The target is an ESAT-6-like protein from Mycobacteriaceae.

Target sequence: MADNILYNFGANAGSLTDINGMLNNIQEVRQDISSIFTTLMSVYEGEGAAALSAAHQRIDGMLDEAVNTTVNTQKQAQDQQDAMQSLDRANAAAF

Starting minibinder: SPAIIPILLSAFPTLVQAFERFLEANGIDPRRVRRVRRILARAQRAIDEAAEEGDVDKILEKLVDALRPVVAVLVDDDDDDD

This is the structural model for those sequences.
């Protein structure tokens, strides 16, 4: 489908499509982890709550980094593939 | 393997270290500390296995699976009044 943002070099379509589902999973996991840490913070106060908040921020930041890194890598690969395919169809002007 | 697996693999030890500091800072009783450490160690092994399989969804599942029993131990909902 031409509107599939995760299109790849054909042979790798499954991998790029799986990563879209995986990114959705990461966001769901971030929500689950947030709920877990909220429960812990409802019991612990002061320095304990601060330590829990710091732990939550660290893991969520790493999950966000994983999402951003994967999205950037996929976007770059997809853009390169789309550009080459478009140029090849239009006039084979691609390098 | 997808490019995020190394990131996820490095994130879990960081989480463990954060929990270790929390346990120490809050004077959590040694019995609960041992239970939490055992849970996290088991999760580390499961995450390593999932990473060897290249299964990101499984890595994410095991991460959440590790945290739920940790919450139970620390919130005293595990029927064990620690």
């Amino acid at each position: 489908m031409a509107d599939n943002i995760l299109y790849n070099f054909g042979a790798n379509a499954g991998s790029l499509t799986d990563i879209n589902g995986m990114l959705n999973n990461i966001q769901e996991v971030r929500q689950d982890i947030s709920s877990i840490f909220t429960t812990l913070m409802s019991v612990y106060e002061g320095e304990g709550a601060a330590a829990l908040s710091a732990a939550h921020q660290r893991i969520d930041g790493m999950l966000d980094e994983a999402v951003n890194t994967t999205v950037n890598t996929q976007k770059q690969a997809q853009d390169q593939q789309d550009a080459m395919q478009s140029l090849d169809r239009a006039n084979a002007a691609a390098f | 393997s997808p490019a995020i697996i190394p990131i996820l693999l490095s994130a879990f030890p960081t989480l463990v270290q954060a929990f270790e500091r929390f346990l120490e800072a809050n004077g959590i009783d040694p019995r609960r500390v041992r239970r939490v450490r055992r849970i996290l160690a088991r999760a580390q092994r499961a995450i390593d296995e999932a990473a060897e399989e290249g299964d990101v969804d499984k890595i994410l599942e095991k991460l959440v699976d590790a945290l739920r029993p940790v919450v139970a131990v620390l919130v005293d909902d595990d029927d064990d009044d620690d």

All structures and binding effects described here are computed predictions, and none has been measured.

## Mutant 1: A18L, F22D, L67Y

Where does a binder carrying A18L, F22D and L67Y land relative to the template, our best design so far and for now the starting sequence? Far below it, with no reliable complex predicted. In the template, the binder's A18 meets target A55, its F22 lies against target Y44, G48 and L52, and its L67 rests on target I33 and I36. A charge in that greasy setting could be costly, as could extra bulk at 18 or 67, but we cannot separate the causes.

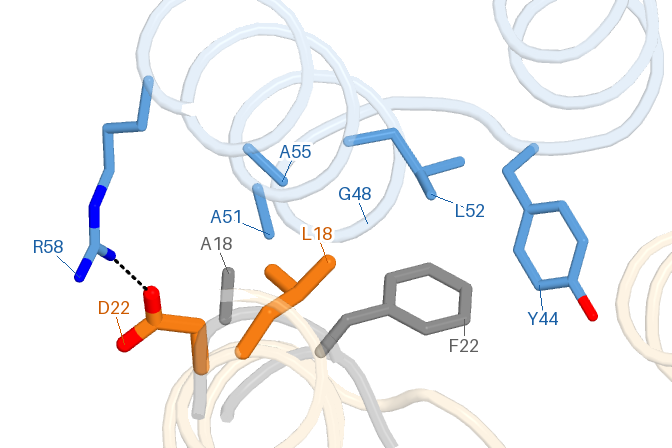
Binder substitutions F22D and A18L near target Y44, G48, L52 and A55, with old side chains gray, new ones orange and target residues blue. These views use one predicted model apiece and draw its polar contacts as dashes; the text goes by what most predictions agree on, which may be fewer bonds.

## Mutant 2: T14L

Does T14L give the target a stronger partner than the template? No, a predicted equivalent. Like threonine, leucine at this position in the first helix touches target R58 and M62. Nearby contacts are traded: the binder's F19 gains target L52, while its A18 loses target A55. We keep the template.

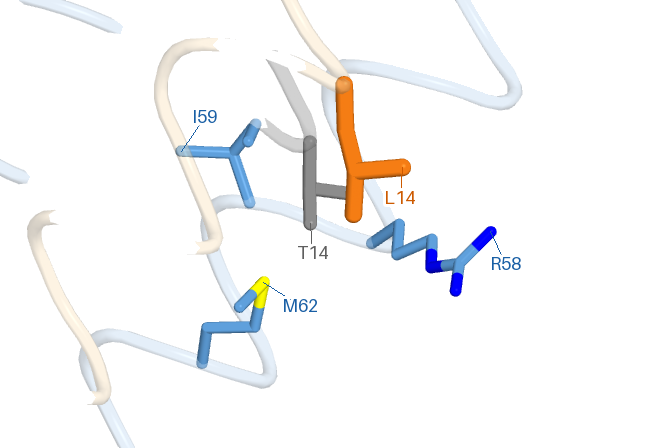
T14L beside target R58, I59 and M62.

## Mutant 3: R21A, F22W, L60I

How do R21A, F22W and L60I alter the way the binder recognises the target? Predicted recognition worsens sharply, leaving no dependable arrangement. Removing the binder's R21 should relieve repulsion from target R58. However, tryptophan may crowd the site at position 22, and isoleucine may fit poorly where L60, in the third helix, meets target N25, I26 and V29.

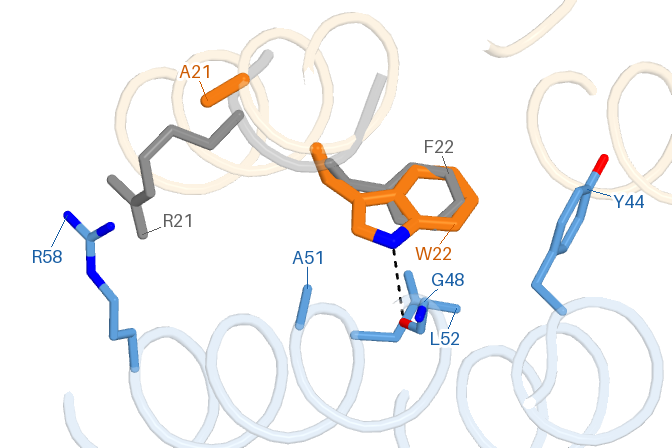
F22W and R21A near target Y44, G48, L52 and R58.

## Mutant 4: F22A, I28V, R68Q

Is it true that F22A, I28V and R68Q would leave binding unaffected? No, predicted binding drops steeply, and the binder finds no clear placement. Its F22 and loop residue I28 both lean on target Y44, whereas its R68 only grazes target I36. Shrinking both of the tyrosine's partners is a plausible cause.

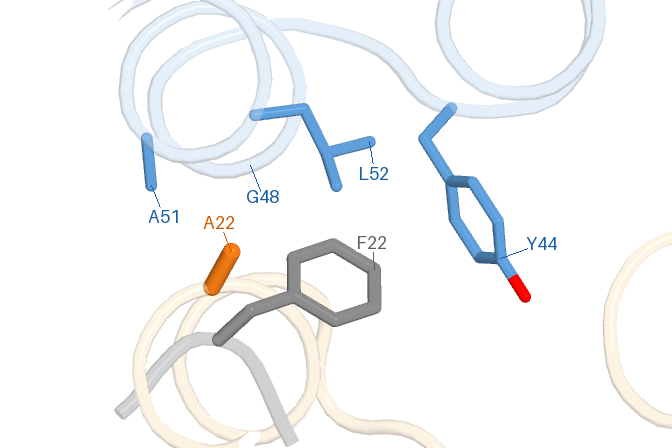
F22A beside target Y44, G48, A51 and L52.

## Mutant 5: I7P, L15M, L60I

Do I7P, L15M and L60I tighten or loosen the modelled complex? They loosen it greatly, until no trustworthy structure emerges. The template's I7 contacts target E65 and A66, and its L15 reaches target F37 and I59. Proline could distort the first helix, though the other substitutions, including the returning L60I, may contribute.

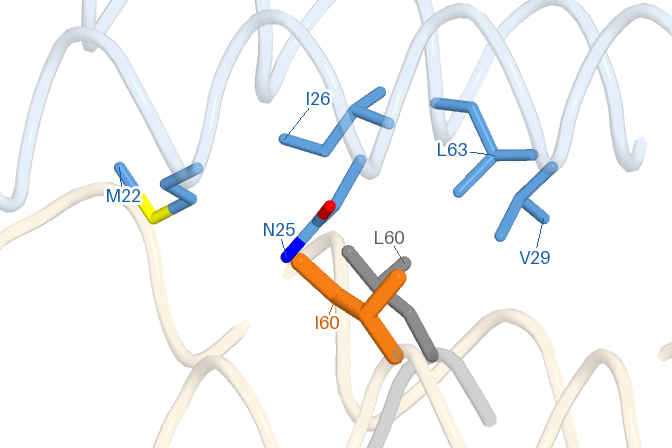
L60I among target M22, N25, I26 and V29.

## Mutant 6: N26T, L60F, L74V

Is the combination of N26T, L60F and L74V neutral for binding? No, it is predicted to be highly detrimental, with no settled complex. The binder's N26 has little contact to lose, but its L74 sits against target L40 and Y44. Valine may fall short there, while phenylalanine at 60 may be too bulky beside target I26 and V29.

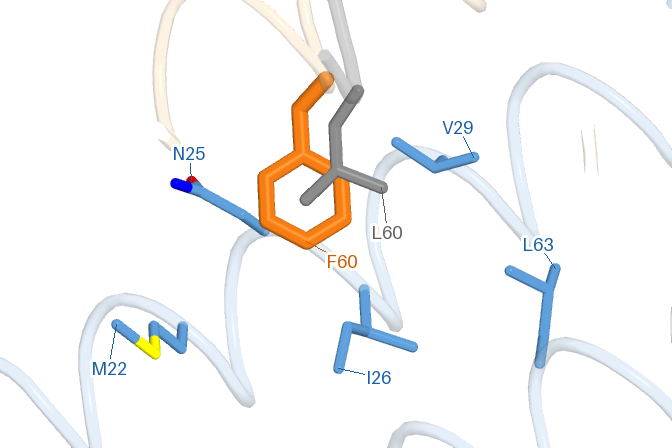
L60F among target M22, N25, I26 and V29.

## Mutant 7: A3I, V70I, D78P

Where do A3I, V70I and D78P place the binder relative to the template? Above it, by prediction, so this mutant becomes the template. None of the old residues touches the target steadily, and of the new ones only I3 does, reaching target T69. The first helix also resettles, with I7 and S10 replacing A11 and T14 against target M62. The added nonpolar contact may help, but I70 and P78 could be acting indirectly.

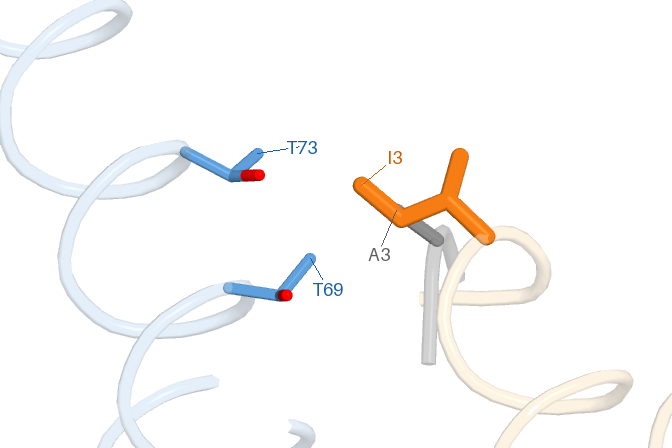
A3I beside target T69 and T73.

## Mutant 8: I3T, I7N, A11K

Do I3T, I7N and A11K give the target a stronger partner? No, a much weaker one in the model. The binder's new N7 hydrogen-bonds to target E65, and its K11 forms a salt bridge with the same glutamate. But position 7 loses target M62 and A66, position 3 nearly lets go of target T69, and L15 leaves target F37. Exposed polar pairs compete with water, and here they apparently cannot repay the lost packing.

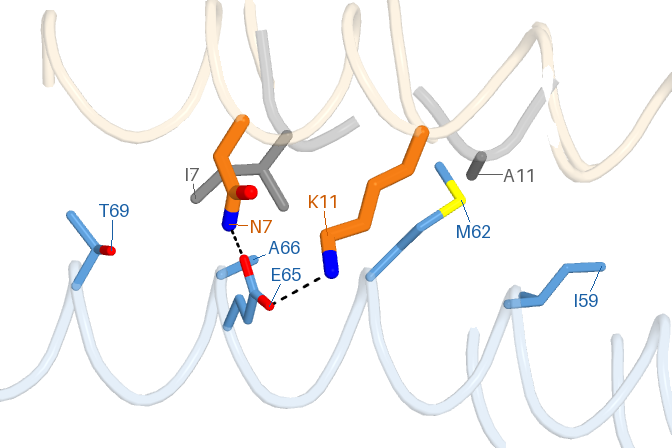
I7N and A11K near target M62, E65 and A66.

## Mutant 9: D57F, L60M, L74K

How do D57F, L60M and L74K alter recognition? It is predicted to worsen severely, with no credible binding arrangement. Phenylalanine cannot make the hydrogen bond from the binder's D57 to target N25, and lysine brings a charge toward target L40 and Y44. Every mutant altering L60 has fared badly, but always with other substitutions alongside.

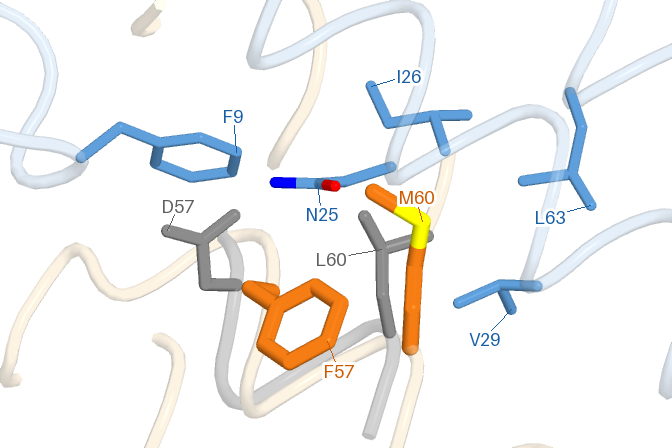
L60M and D57F near target N25, I26 and V29.

## Mutant 10: R68P

Would R68P alone leave binding unaffected? No, predicted binding falls a long way. In the current template, the binder's R68 forms a salt bridge with target D32, whereas proline merely brushes target I36. Proline also lacks the backbone hydrogen that a helix needs, so the loss may reflect a disturbed third helix as well as the missing charge.

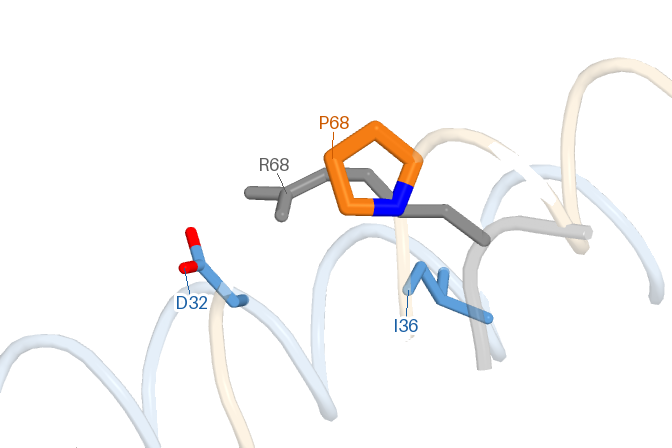
R68P beside target D32 and I36.

## Mutant 11: L74A

Does L74A tighten or loosen the computed complex? It loosens it greatly. Alanine still touches target Y44 and keeps the backbone hydrogen bond to it, but no longer reaches target L40. Elsewhere, the binder's F19 loses target L52. This single substitution suggests that position 74 needs a sizeable nonpolar side chain, consistent with the earlier valine and lysine mutants.

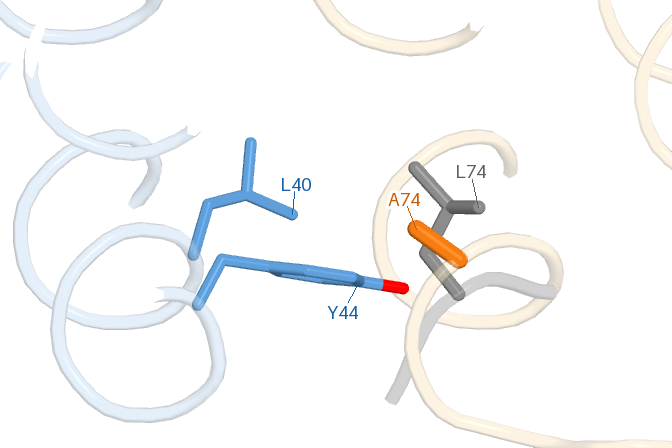
L74A beside target L40 and Y44.

## Mutant 12: F22M

Is F22M a neutral change for binding? No, it is predicted to be beneficial, and we carry it into the template. Methionine meets target Y44, G48 and L52 just as phenylalanine does, and the binder's N26 now settles against Y44. A flexible nonpolar chain may leave its neighbour more room, although the contacts explain little of the gain.

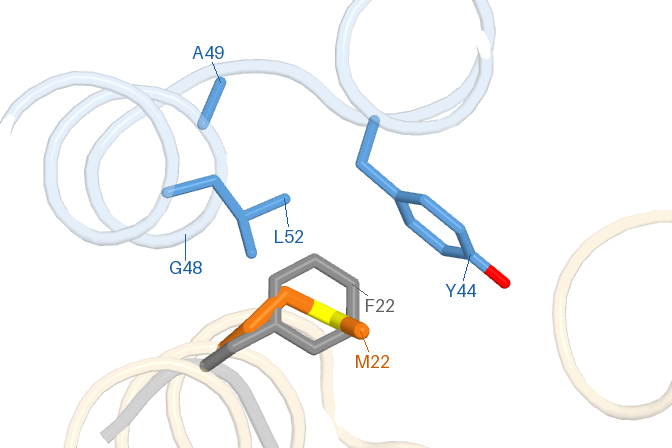
F22M among target Y44, G48, A49 and L52.

## Mutant 13: L15I, N26Q, V71K

Where does the mutant with L15I, N26Q and V71K land? Above the template in the prediction, so all three are carried forward. The binder's longer Q26 keeps target Y44, adds G48 and hydrogen-bonds to the backbone of E45. Its K71 retains target I36 and L40 and adds T39, presumably through lysine's hydrocarbon stem. Its I15 keeps target I59 but gives up F37, which the binder's L67 picks up. No one substitution can claim the credit.

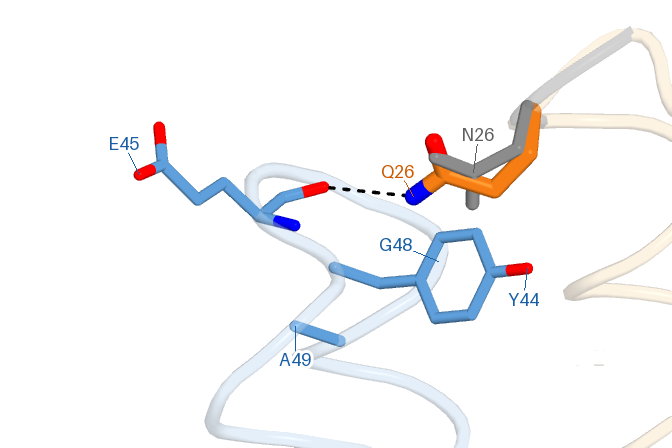
N26Q near target Y44, E45 and G48.

## Mutant 14: M22F

Does restoring the binder's phenylalanine with M22F make a stronger partner? No, an equivalent one by prediction, and the template stays. Both side chains contact target Y44, G48 and L52. Methionine's earlier advantage therefore seems to depend on its surroundings, perhaps fading now that the binder's Q26 reaches the same patch.

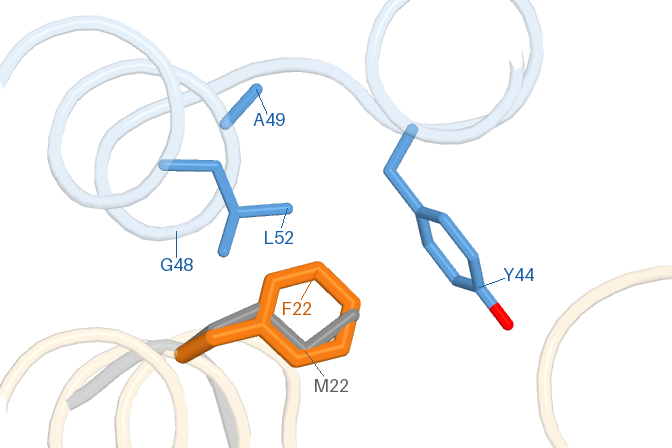
Binder M22F among target Y44, G48, A49 and L52.

## Mutant 15: T14V, D57N, D81N

How do T14V, D57N and D81N alter recognition? In the model it is essentially unchanged, so none is adopted. The binder's V14 adds target M62 to threonine's contacts with A55, R58 and I59. Its N57 preserves the hydrogen bond to target N25, suggesting that the charge is dispensable. Position 81, in the tail, has no lasting target contact either way.

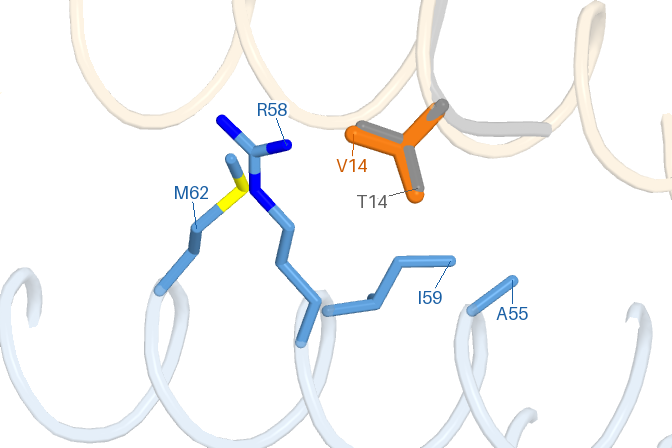
T14V beside target A55, R58, I59 and M62.

## Mutant 16: I15P, D57R, V64I

Would I15P, D57R and V64I leave binding unaffected? No, predicted binding collapses, and no convincing complex remains. Proline interrupts the first helix where the binder's I15 meets target I59. Arginine may disrupt the hydrogen bond to target N25, and isoleucine adds bulk against target V29 and D32. Proline is a natural suspect, but it is not tested alone.

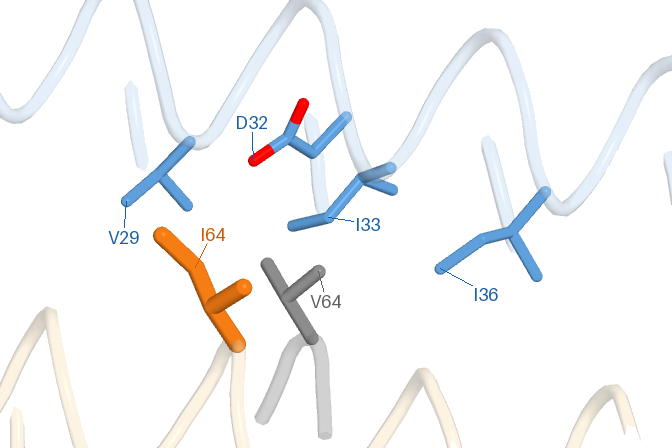
V64I near target V29, D32, I33 and I36.

## Mutant 17: I4V, Q17E, M22F

Do I4V, Q17E and M22F tighten or loosen the modelled complex? Neither, and the template stands. The binder's V4 retains target A66 and T69, and its F22 keeps methionine's contacts. Its E17 forms a salt bridge with target R58 where glutamine has no steady contact, yet the mutant gains nothing overall, perhaps because water screens the pair.

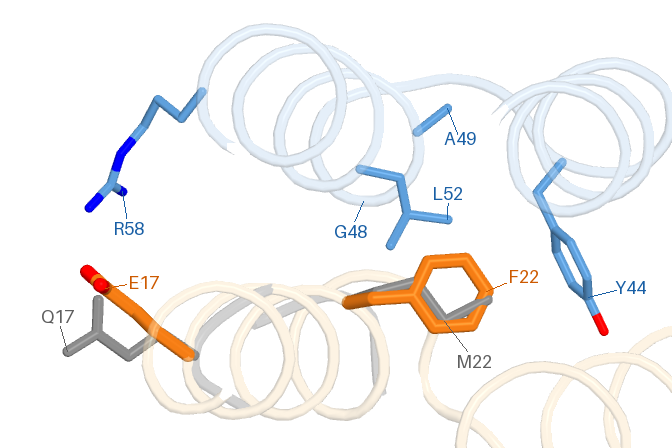
Binder M22F and Q17E near target Y44, G48, L52 and R58.

## Mutant 18: T14V

Is T14V on its own neutral for binding? Yes, it is predicted to be neutral, and threonine stays. Valine again adds target M62 to the contacts with A55, R58 and I59. With threonine, leucine and valine all performing similarly, this position appears tolerant.

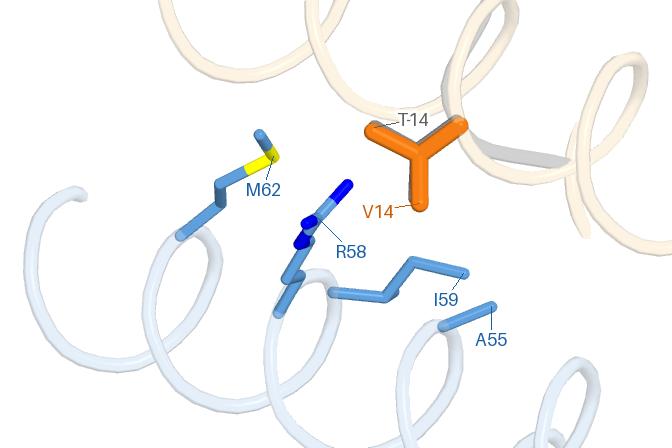
T14V against target A55, R58, I59 and M62.

## What the predictions favor

The best design is mutant 13, which carries A3I, L15I, F22M, N26Q, V70I, V71K and D78P. It is predicted to bind far better than the start, with a confidently modelled interface.

Final sequence: SPIIIPILLSAFPTIVQAFERMLEAQGIDPRRVRRVRRILARAQRAIDEAAEEGDVDKILEKLVDALRPIKAVLVDDPDDDD

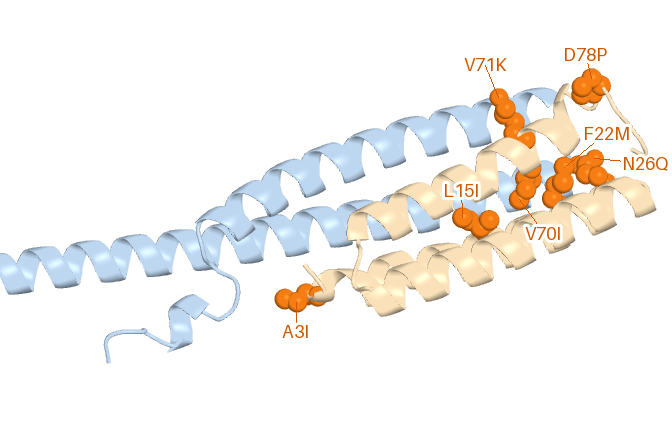
The whole final complex, with the target pale blue, the binder pale orange and side chains that differ from the start as orange spheres.

The predictions favor two largely nonpolar helical faces against this target. In the binder's first helix, I4 and I7 cover the region of target M62, A66 and T69, while I15 meets target I59 and F19 meets target L40 and L52. Position 22 suits methionine or phenylalanine against target Y44, G48 and L52. In the third helix, L60, V64 and L67 follow the target from I26 to F37, and L74, the best-supported packing requirement, needs enough nonpolar length to reach target L40.

Polar residues fit around this core: binder Q26 reaching the backbone of target E45, aspartate or asparagine at 57 for target N25, R68 opposite target D32, and K71 lying along target I36, T39 and L40.

The predictions argue against proline within the contacting helices, shortening L74 and trading nonpolar packing for exposed polar pairs. Replacing L60, or putting a charged, tiny or very large residue at 22, also looks risky, though that evidence comes only from combined substitutions.